The target is a GGDEF domain-containing protein from Thiolapillus sp.

Target sequence: PSGAMRTTGKQCGLAATGVYQPSLRSPWLAAMAVRDHLTGCYNRHGFSELAGIYLKQARSSPDSMSFLLLDLDLFKNINDSFGHDMGDKVLSAVGKLLVSECRSDDLVARYGGEEFVVLLPHCGKKAAMKTARRLRKKTEHLCPAGIRVTTSIGVTRVPKRCSPDLDKMLKAADQAVYRAKKKGRNCVRYCSYPDEPEKMPLSTTSQG

Starting minibinder sequence: MHQLLRLKVRPPGSDEIVTVPVIAPAEDENARDEAIRRLRARGYEVLEVSSMTVDLEGVNTDKLFIRLD

Predicted complex (target, then binder):
């Protein structure tokens, strides 16, 4: 025998009782199409659906909310230097860190290949920047599989007076990530939520 | 109206933490305890639970969420 077994004799609570039963555990969570299997975060589709629910609720009971876009710095170089299997381990570790560090109210998702997003309900600019700086720092110190990884983070905040819109949040956060990368990566930048003229409908009631 | 529960959990035999979204009727006062019970029965450790009242009209919840209704 190849010793294929000796790694995790620590199977937590492993007992002849079969505490771990993949079919019972896997089907329930695996049936949820909202997850990214590599990272445990929500996937892009699940995030879009959950975010839609949050944004609808915010329109009914307005409160500030903030949005973070995290882009792993130079991730292609990690793949090139260590192979895609190791890149996957880096992604998995970062995603798990993000889920662990955020509240259950927060939505954490892998939105692209090396991009993660976090929606922070009931969260103004100051608190969002504090959270983003903490996530940046923890990512820098994570060193998954001994590999140093950093992230550039863009932050935006939707004021109470504005109707929240996912595309606008993404656009503002993406601009902030671009600024972070121009400033040398491994940092956090903020961009204001895009203003739109509230008079766009022009269906003024005073129009005869 | 519904409630959207978000349960932060640790799967059995894992150091991972994941968040599980669960939908229940807004007036179901037992929804939180029932969601916890079902996850614990499957060996999950429940670390945090948040709930919010939501309007699911026009939202496709098919195959996306665990439902308690």
């Amino acid at each position: 025998p190849s010793g294929a077994m000796r790694t995790t004799g620590k199977q937590c609570g492993l007992a002849a009782t079969g505490v771990y039963q993949p079919s019972l555990r896997s089907p329930w969570l695996a049936a949820m199409a909202v997850r990214d299997h590599l990272t445990g975060c929500y996937n892009r589709h699940g995030f879009s659906e959950l975010a839609g629910i949050y944004l609808k609720q915010a329109r009914s009971s307005p409160d500030s909310m903030s949005f973070l876009l995290l882009d792993l710095d130079l991730f292609k170089n990690i793949n090139d230097s260590f192979g895609h299997d190791m890149g996957d381990k880096v992604l998995s570790a970062v995603g798990k860190l993000l889920v662990s560090e955020c509240r259950s109210d927060d939505l954490v998702a892998r939105y692209g290949g090396e991009e993660f997003v976090v929606l922070l309900p009931h969260c103004g600019k100051k608190a969002a920047m504090k959270t983003a700086r903490r996530l940046r720092k923890k990512t820098e110190h994570l060193c998954p599989a001994g590999i140093r990884v950093t992230t550039s983070i863009g932050v935006t905040r939707v004021p109470k007076r504005c109707s929240p819109d996912l595309d606008k949040m993404l656009k503002a956060a993406d601009q902030a990530v671009y600024r972070a990368k121009k400033k040398g990566r491994n940092c956090v930048r903020y961009c204001s939520y895009p203003d739109e003229p509230e008079k766009m409908p022009l269906s003024t009631t005073s129009q005869g | 109206m519904h409630q959207l529960l978000r349960l932060k959990v640790r799967p059995p035999g894992s150091d991972e933490i994941v968040t599980v979204p669960v939908i229940a009727p807004a007036e179901d006062e037992n929804a939180r305890d029932e969601a916890i019970r079902r996850l614990r029965a499957r060996g999950y450790e429940v670390l945090e639970v948040s709930s919010m009242t939501v309007d699911l009209e026009g939202v496709n919840t098919d195959k996306l969420f665990i439902r308690l209704d």

All structures and outcomes described here were predicted by computation, and none was tested by experiment.

The first variant, Tyr44Phe + Met52Thr, ranked far worse than its parent, the starting design. The binder's loop residue Tyr44 had rested against target Leu29, and Met52, on strand 3, against target Tyr54 and Gln57. Phenylalanine lacks the hydroxyl, and threonine lacks methionine's reach. No reliable complex was obtained, and the two effects could not be separated.

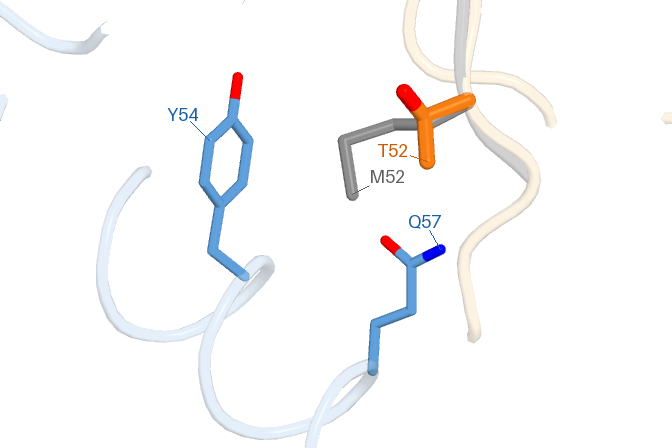
Met52Thr beside target Tyr54 and Gln57, with the old side chain gray, the new one orange and target residues blue. The close-ups each come from a single predicted structure, whose polar contacts are dashed; only those that persist from model to model count as bonds in the text.

Glu48Pro was strongly disfavored by the calculation. From strand 3, the glutamate had lain against target Arg103 and Ser104, hydrogen bonding to both the backbone and side chain of the serine. Proline cannot make those side-chain bonds and tends to distort strands, either of which might explain why the binder's placement became uncertain.

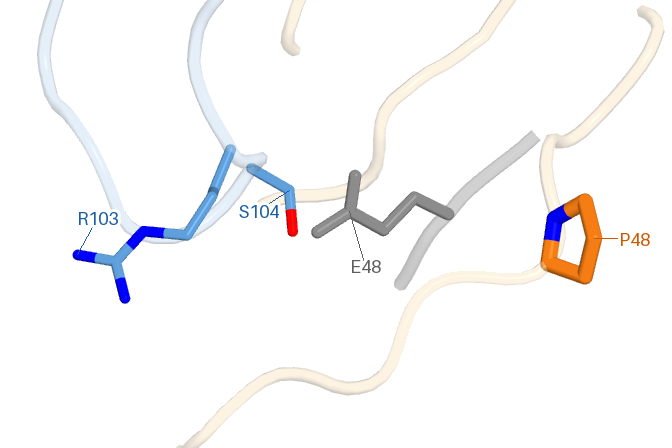
Glu48Pro overlaid on the parent's pose, near target Arg103 and Ser104.

Glu48Tyr + Val49Tyr came out far behind in the prediction, with no well-defined binding mode. Tyrosine suits a strand, but its ring probably could not reproduce the glutamate's hydrogen bonds to target Ser104. Binder Val49 had only grazed that serine, and added bulk there may also have contributed.

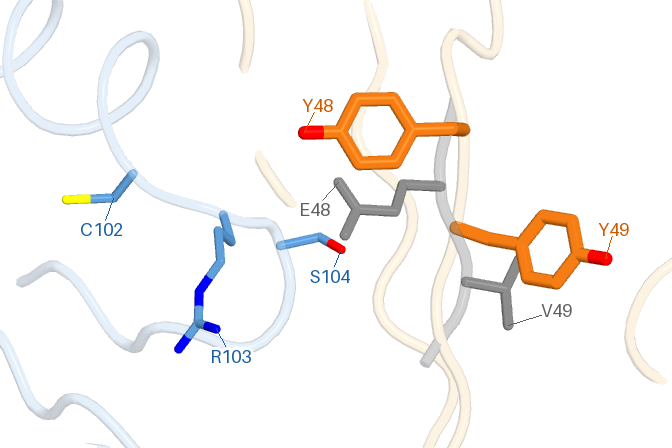
Glu48Tyr + Val49Tyr with target Cys102, Arg103 and Ser104.

Tyr44Val + Ser50Thr was markedly inferior by the score. On binder strand 3, Ser50 had hydrogen bonded to target Ser104 and Asp105. Threonine keeps the hydroxyl but adds a methyl group that might crowd this loop, while valine offers target Leu29 less surface than tyrosine did. Without a dependable complex, neither explanation could be checked.

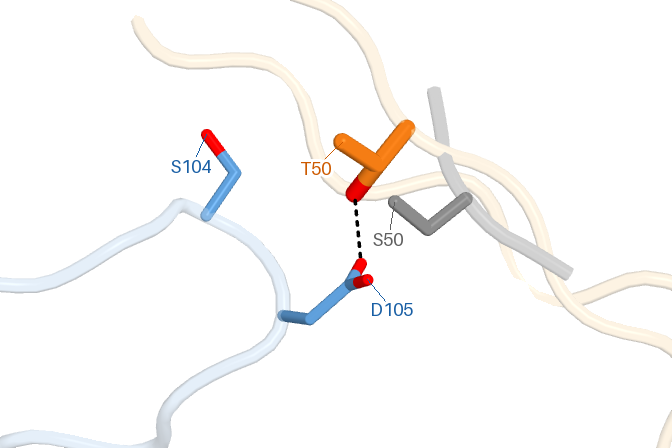
Ser50Thr next to target Ser104 and Asp105.

Val20Tyr + Met52Gln was predicted to weaken binding greatly. Val20, on binder strand 2, had made a nonpolar contact with target Met32. The variant put a large ring there and a polar amide where methionine had met target Tyr54. Either could have upset the packing, and the binder was no longer placed with confidence.

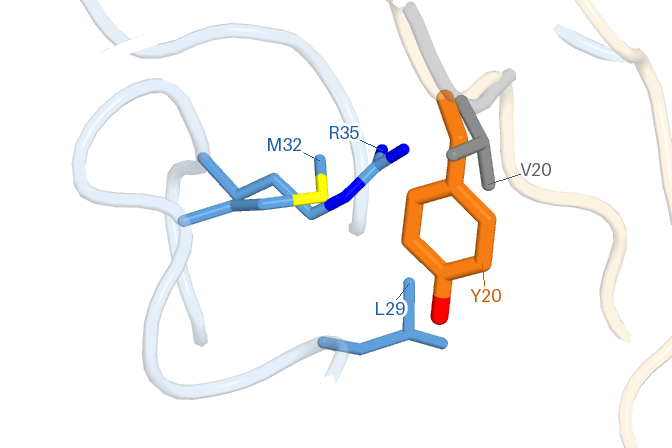
Val20Tyr superimposed on the parent's pose, with target Leu29, Met32 and Arg35.

Pro21Val ranked much worse and gave no trustworthy arrangement of the two chains. The strand 2 proline had nestled against target Met32 and Tyr42. Since valine is also small and nonpolar, the result suggested that the ring's shape, or its restraint of the backbone, mattered more than hydrophobicity alone.

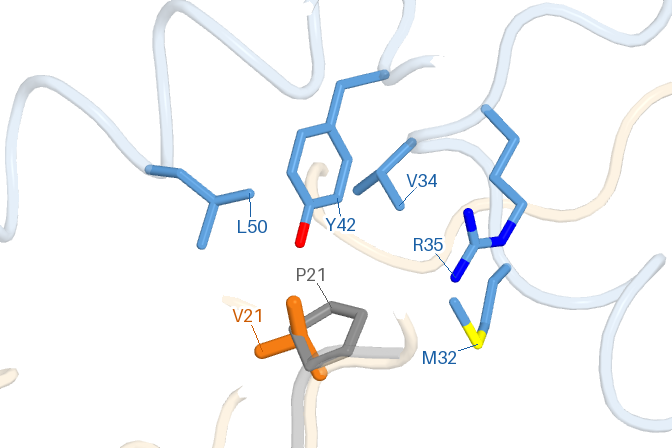
Pro21Val laid onto the parent's pose, among target Met32, Val34, Arg35 and Tyr42.

The calculation heavily disfavored Leu64Ala. This binder loop leucine had packed against target Val34 and Glu49, whereas alanine only brushed target Met32 and Val34. Elsewhere, binder Ser50 lost its packing against target Asp105. The large side chain probably helped anchor the loop by burying nonpolar surface.

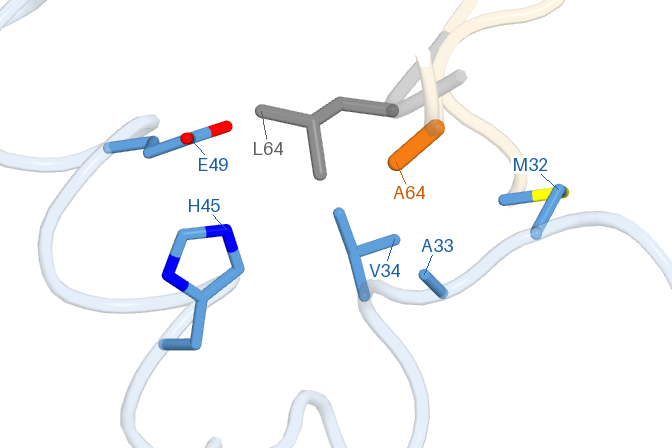
Leu64Ala with target Met32, Val34 and Glu49.

Val54Leu fell far behind the parent in the prediction. The valine, on binder strand 3, had touched Ile53 in a target helix. Leucine is longer and less inclined to form strands, so it may have fitted poorly, but the modelled complex was too uncertain to show a cause.

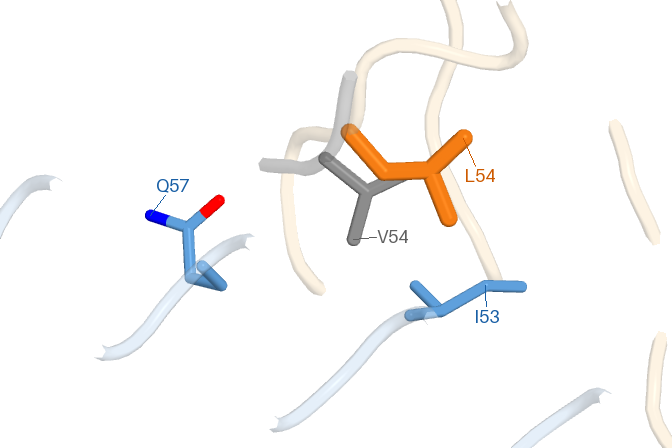
Val54Leu near target Ile53 and Gln57.

Lys63Asn + Phe65Ala ranked better and became the parent. In this binder loop, asparagine, like the lysine before it, made only glancing contacts around target Ala33. Alanine gave up the phenylalanine's packing against target Leu50 and Ile53, while binder Leu64 exchanged target Val34 for Leu50. Removing the ring may have let the leucine settle against that helix, although neither replacement was tried alone.

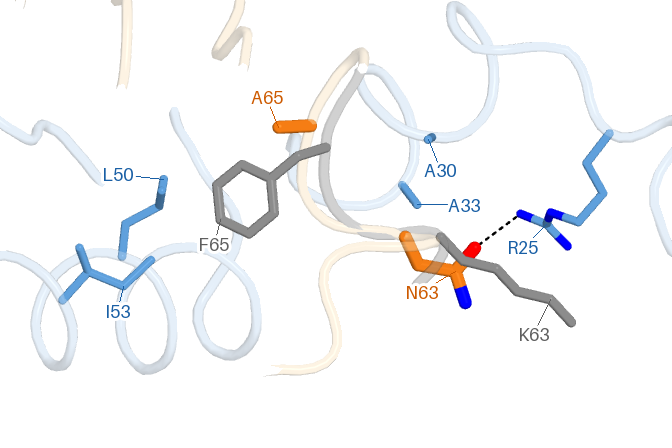
Lys63Asn + Phe65Ala with target Ala30, Ala33, Leu50 and Ile53.

Against this new parent, Leu4Lys + Asp62Glu was far inferior by the score and yielded no reliable complex. Leu4, on binder strand 1, had been in light contact with target Leu50, Ile53 and Tyr54, and binder loop residue Asp62 had just reached target Ala30. A charge beside that nonpolar patch was a plausible cost, though the longer glutamate could not be excluded.

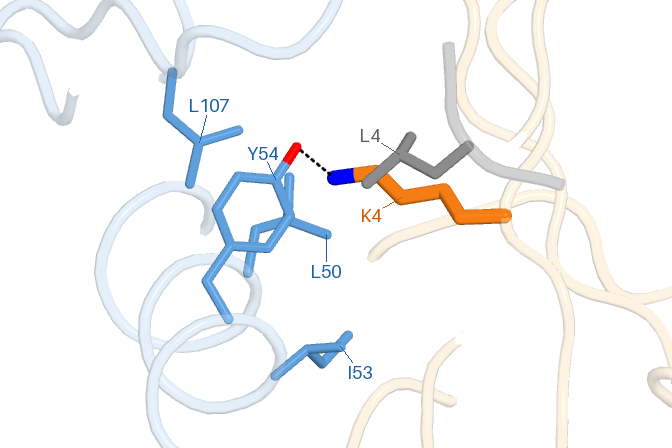
Leu4Lys beside target Leu50, Ile53, Tyr54 and Leu107.

A large loss of binding strength was predicted for Leu4Val + Leu64Ala. Both replacements trimmed nonpolar side chains near target Leu50, where binder Leu64 had been packed while also touching target Glu49. The binder's position became uncertain. This agreed with the earlier result for Leu64Ala alone, but left the effect of Leu4Val unknown.

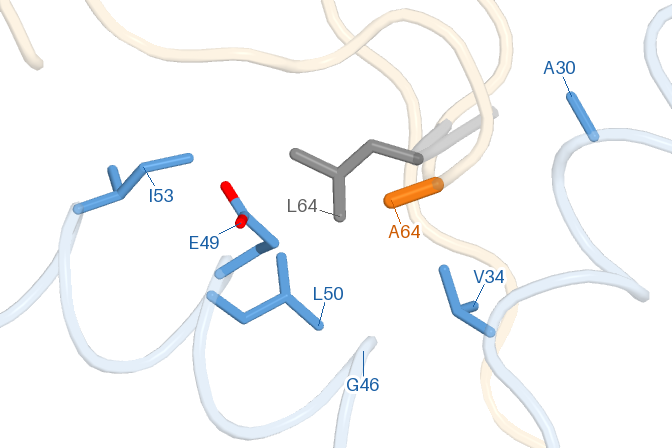
Leu64Ala overlaid on the parent's pose, near target Val34, Glu49, Leu50 and Ile53.

Thr19Val came out ahead in the prediction and was carried forward. On strand 2, valine kept the threonine's packing against target Tyr42, and its backbone made a hydrogen bond to target Arg35 that was present in the starting design but absent in the parent. Exchanging a hydroxyl for a methyl group preserves the branched shape, and may have suited the aromatic neighbor while steadying the strand.

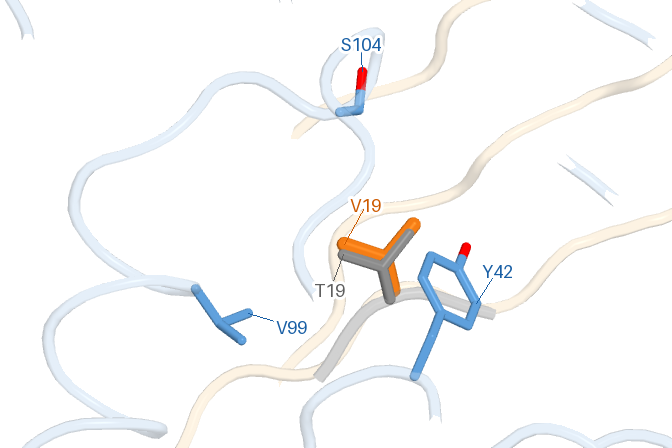
Thr19Val with target Tyr42, Val99 and Ser104.

Arg6Met ranked about level with the parent and was not kept. The strand 1 arginine had formed a hydrogen bond to target Tyr54 and a salt bridge with target Asp105. Methionine made neither, but lay against target Ser104 and Asp105. Binder Lys8 gained contact with target Ser104, while binder Met52 lost its packing against target Gln57. The new packing may have offset the missing polar bonds.

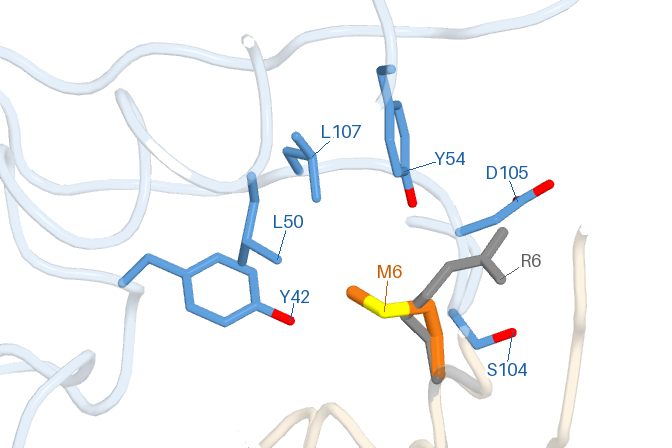
Arg6Met among target Tyr54, Ser104 and Asp105.

Met52Val was sharply disfavored by the calculation. The short, branched valine made no lasting contact with the target, where methionine had reached Tyr54 and Gln57. Binder Ser50 also lost its packing against target Asp105, and a hydrogen bond gained between binder Lys8 and the backbone of target Val99 evidently did not compensate.

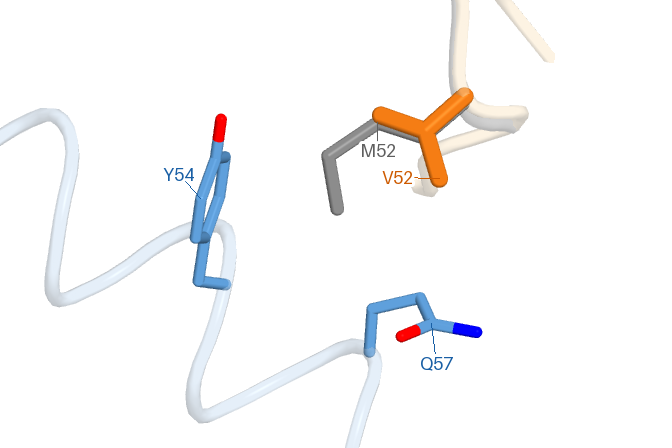
Met52Val near target Tyr54 and Gln57.

With Met52Trp, the design ranked far worse than the parent. Tryptophan kept contact with target Tyr54 but met target Pro121 and His122 in place of Gln57, and the packing of binder Ser50 against target Asp105 was again lost. Since smaller and larger side chains both fared poorly, methionine's slender, flexible shape probably let it fit without disturbing its strand neighbor.

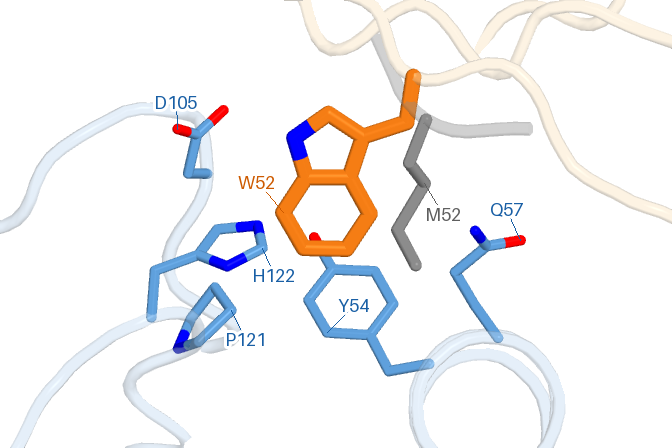
Met52Trp with target Tyr54, Gln57, Asp105, Pro121 and His122.

The best design overall carried Thr19Val + Lys63Asn + Phe65Ala. It ranked far better than the starting design, and its interface was predicted with confidence.

Final minibinder sequence: MHQLLRLKVRPPGSDEIVVVPVIAPAEDENARDEAIRRLRARGYEVLEVSSMTVDLEGVNTDNLAIRLD

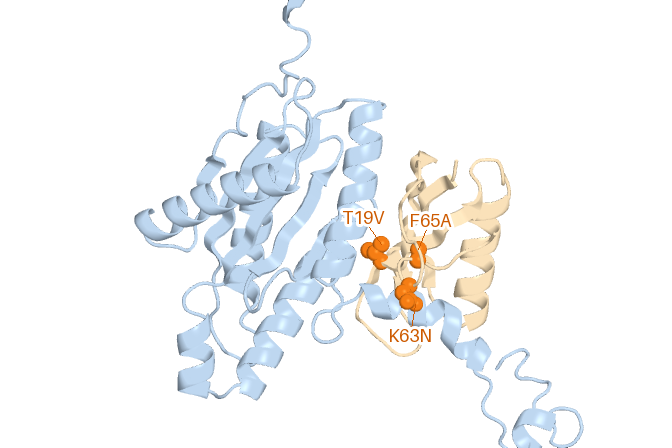
The whole final complex, with the target pale blue, the binder pale orange and side chains that differ from the start as orange spheres.

For this target, the predictions favored polar side chains facing the loop around its Ser104: glutamate at binder position 48 and serine at 50, both hydrogen bonding to that residue. Binder Arg6 paired with target Asp105, although methionine served about as well. Contacts that were retained but never probed by replacement included binder Lys8 with the target backbone, salt bridges from binder Glu16 and Asp55 to target Lys96 and Lys56, respectively, and binder Leu39, Arg42 and Ile66 around target Trp28.

Elsewhere, the calculation preferred closely fitted nonpolar residues on the binder: Val19 and Pro21 against target Tyr42, Met52 against target Tyr54, Val54 against target Ile53, and Leu64 against target Glu49 and Leu50, flanked in its loop by Asn63 and Ala65. It argued against proline at binder position 48, shortening Leu64, making Met52 smaller or bulkier, and even the modest replacements Pro21Val and Val54Leu. Changes at binder Tyr44, tyrosine at 20, 48 or 49, and lysine at 4 were also disfavored, but only on the evidence of paired replacements.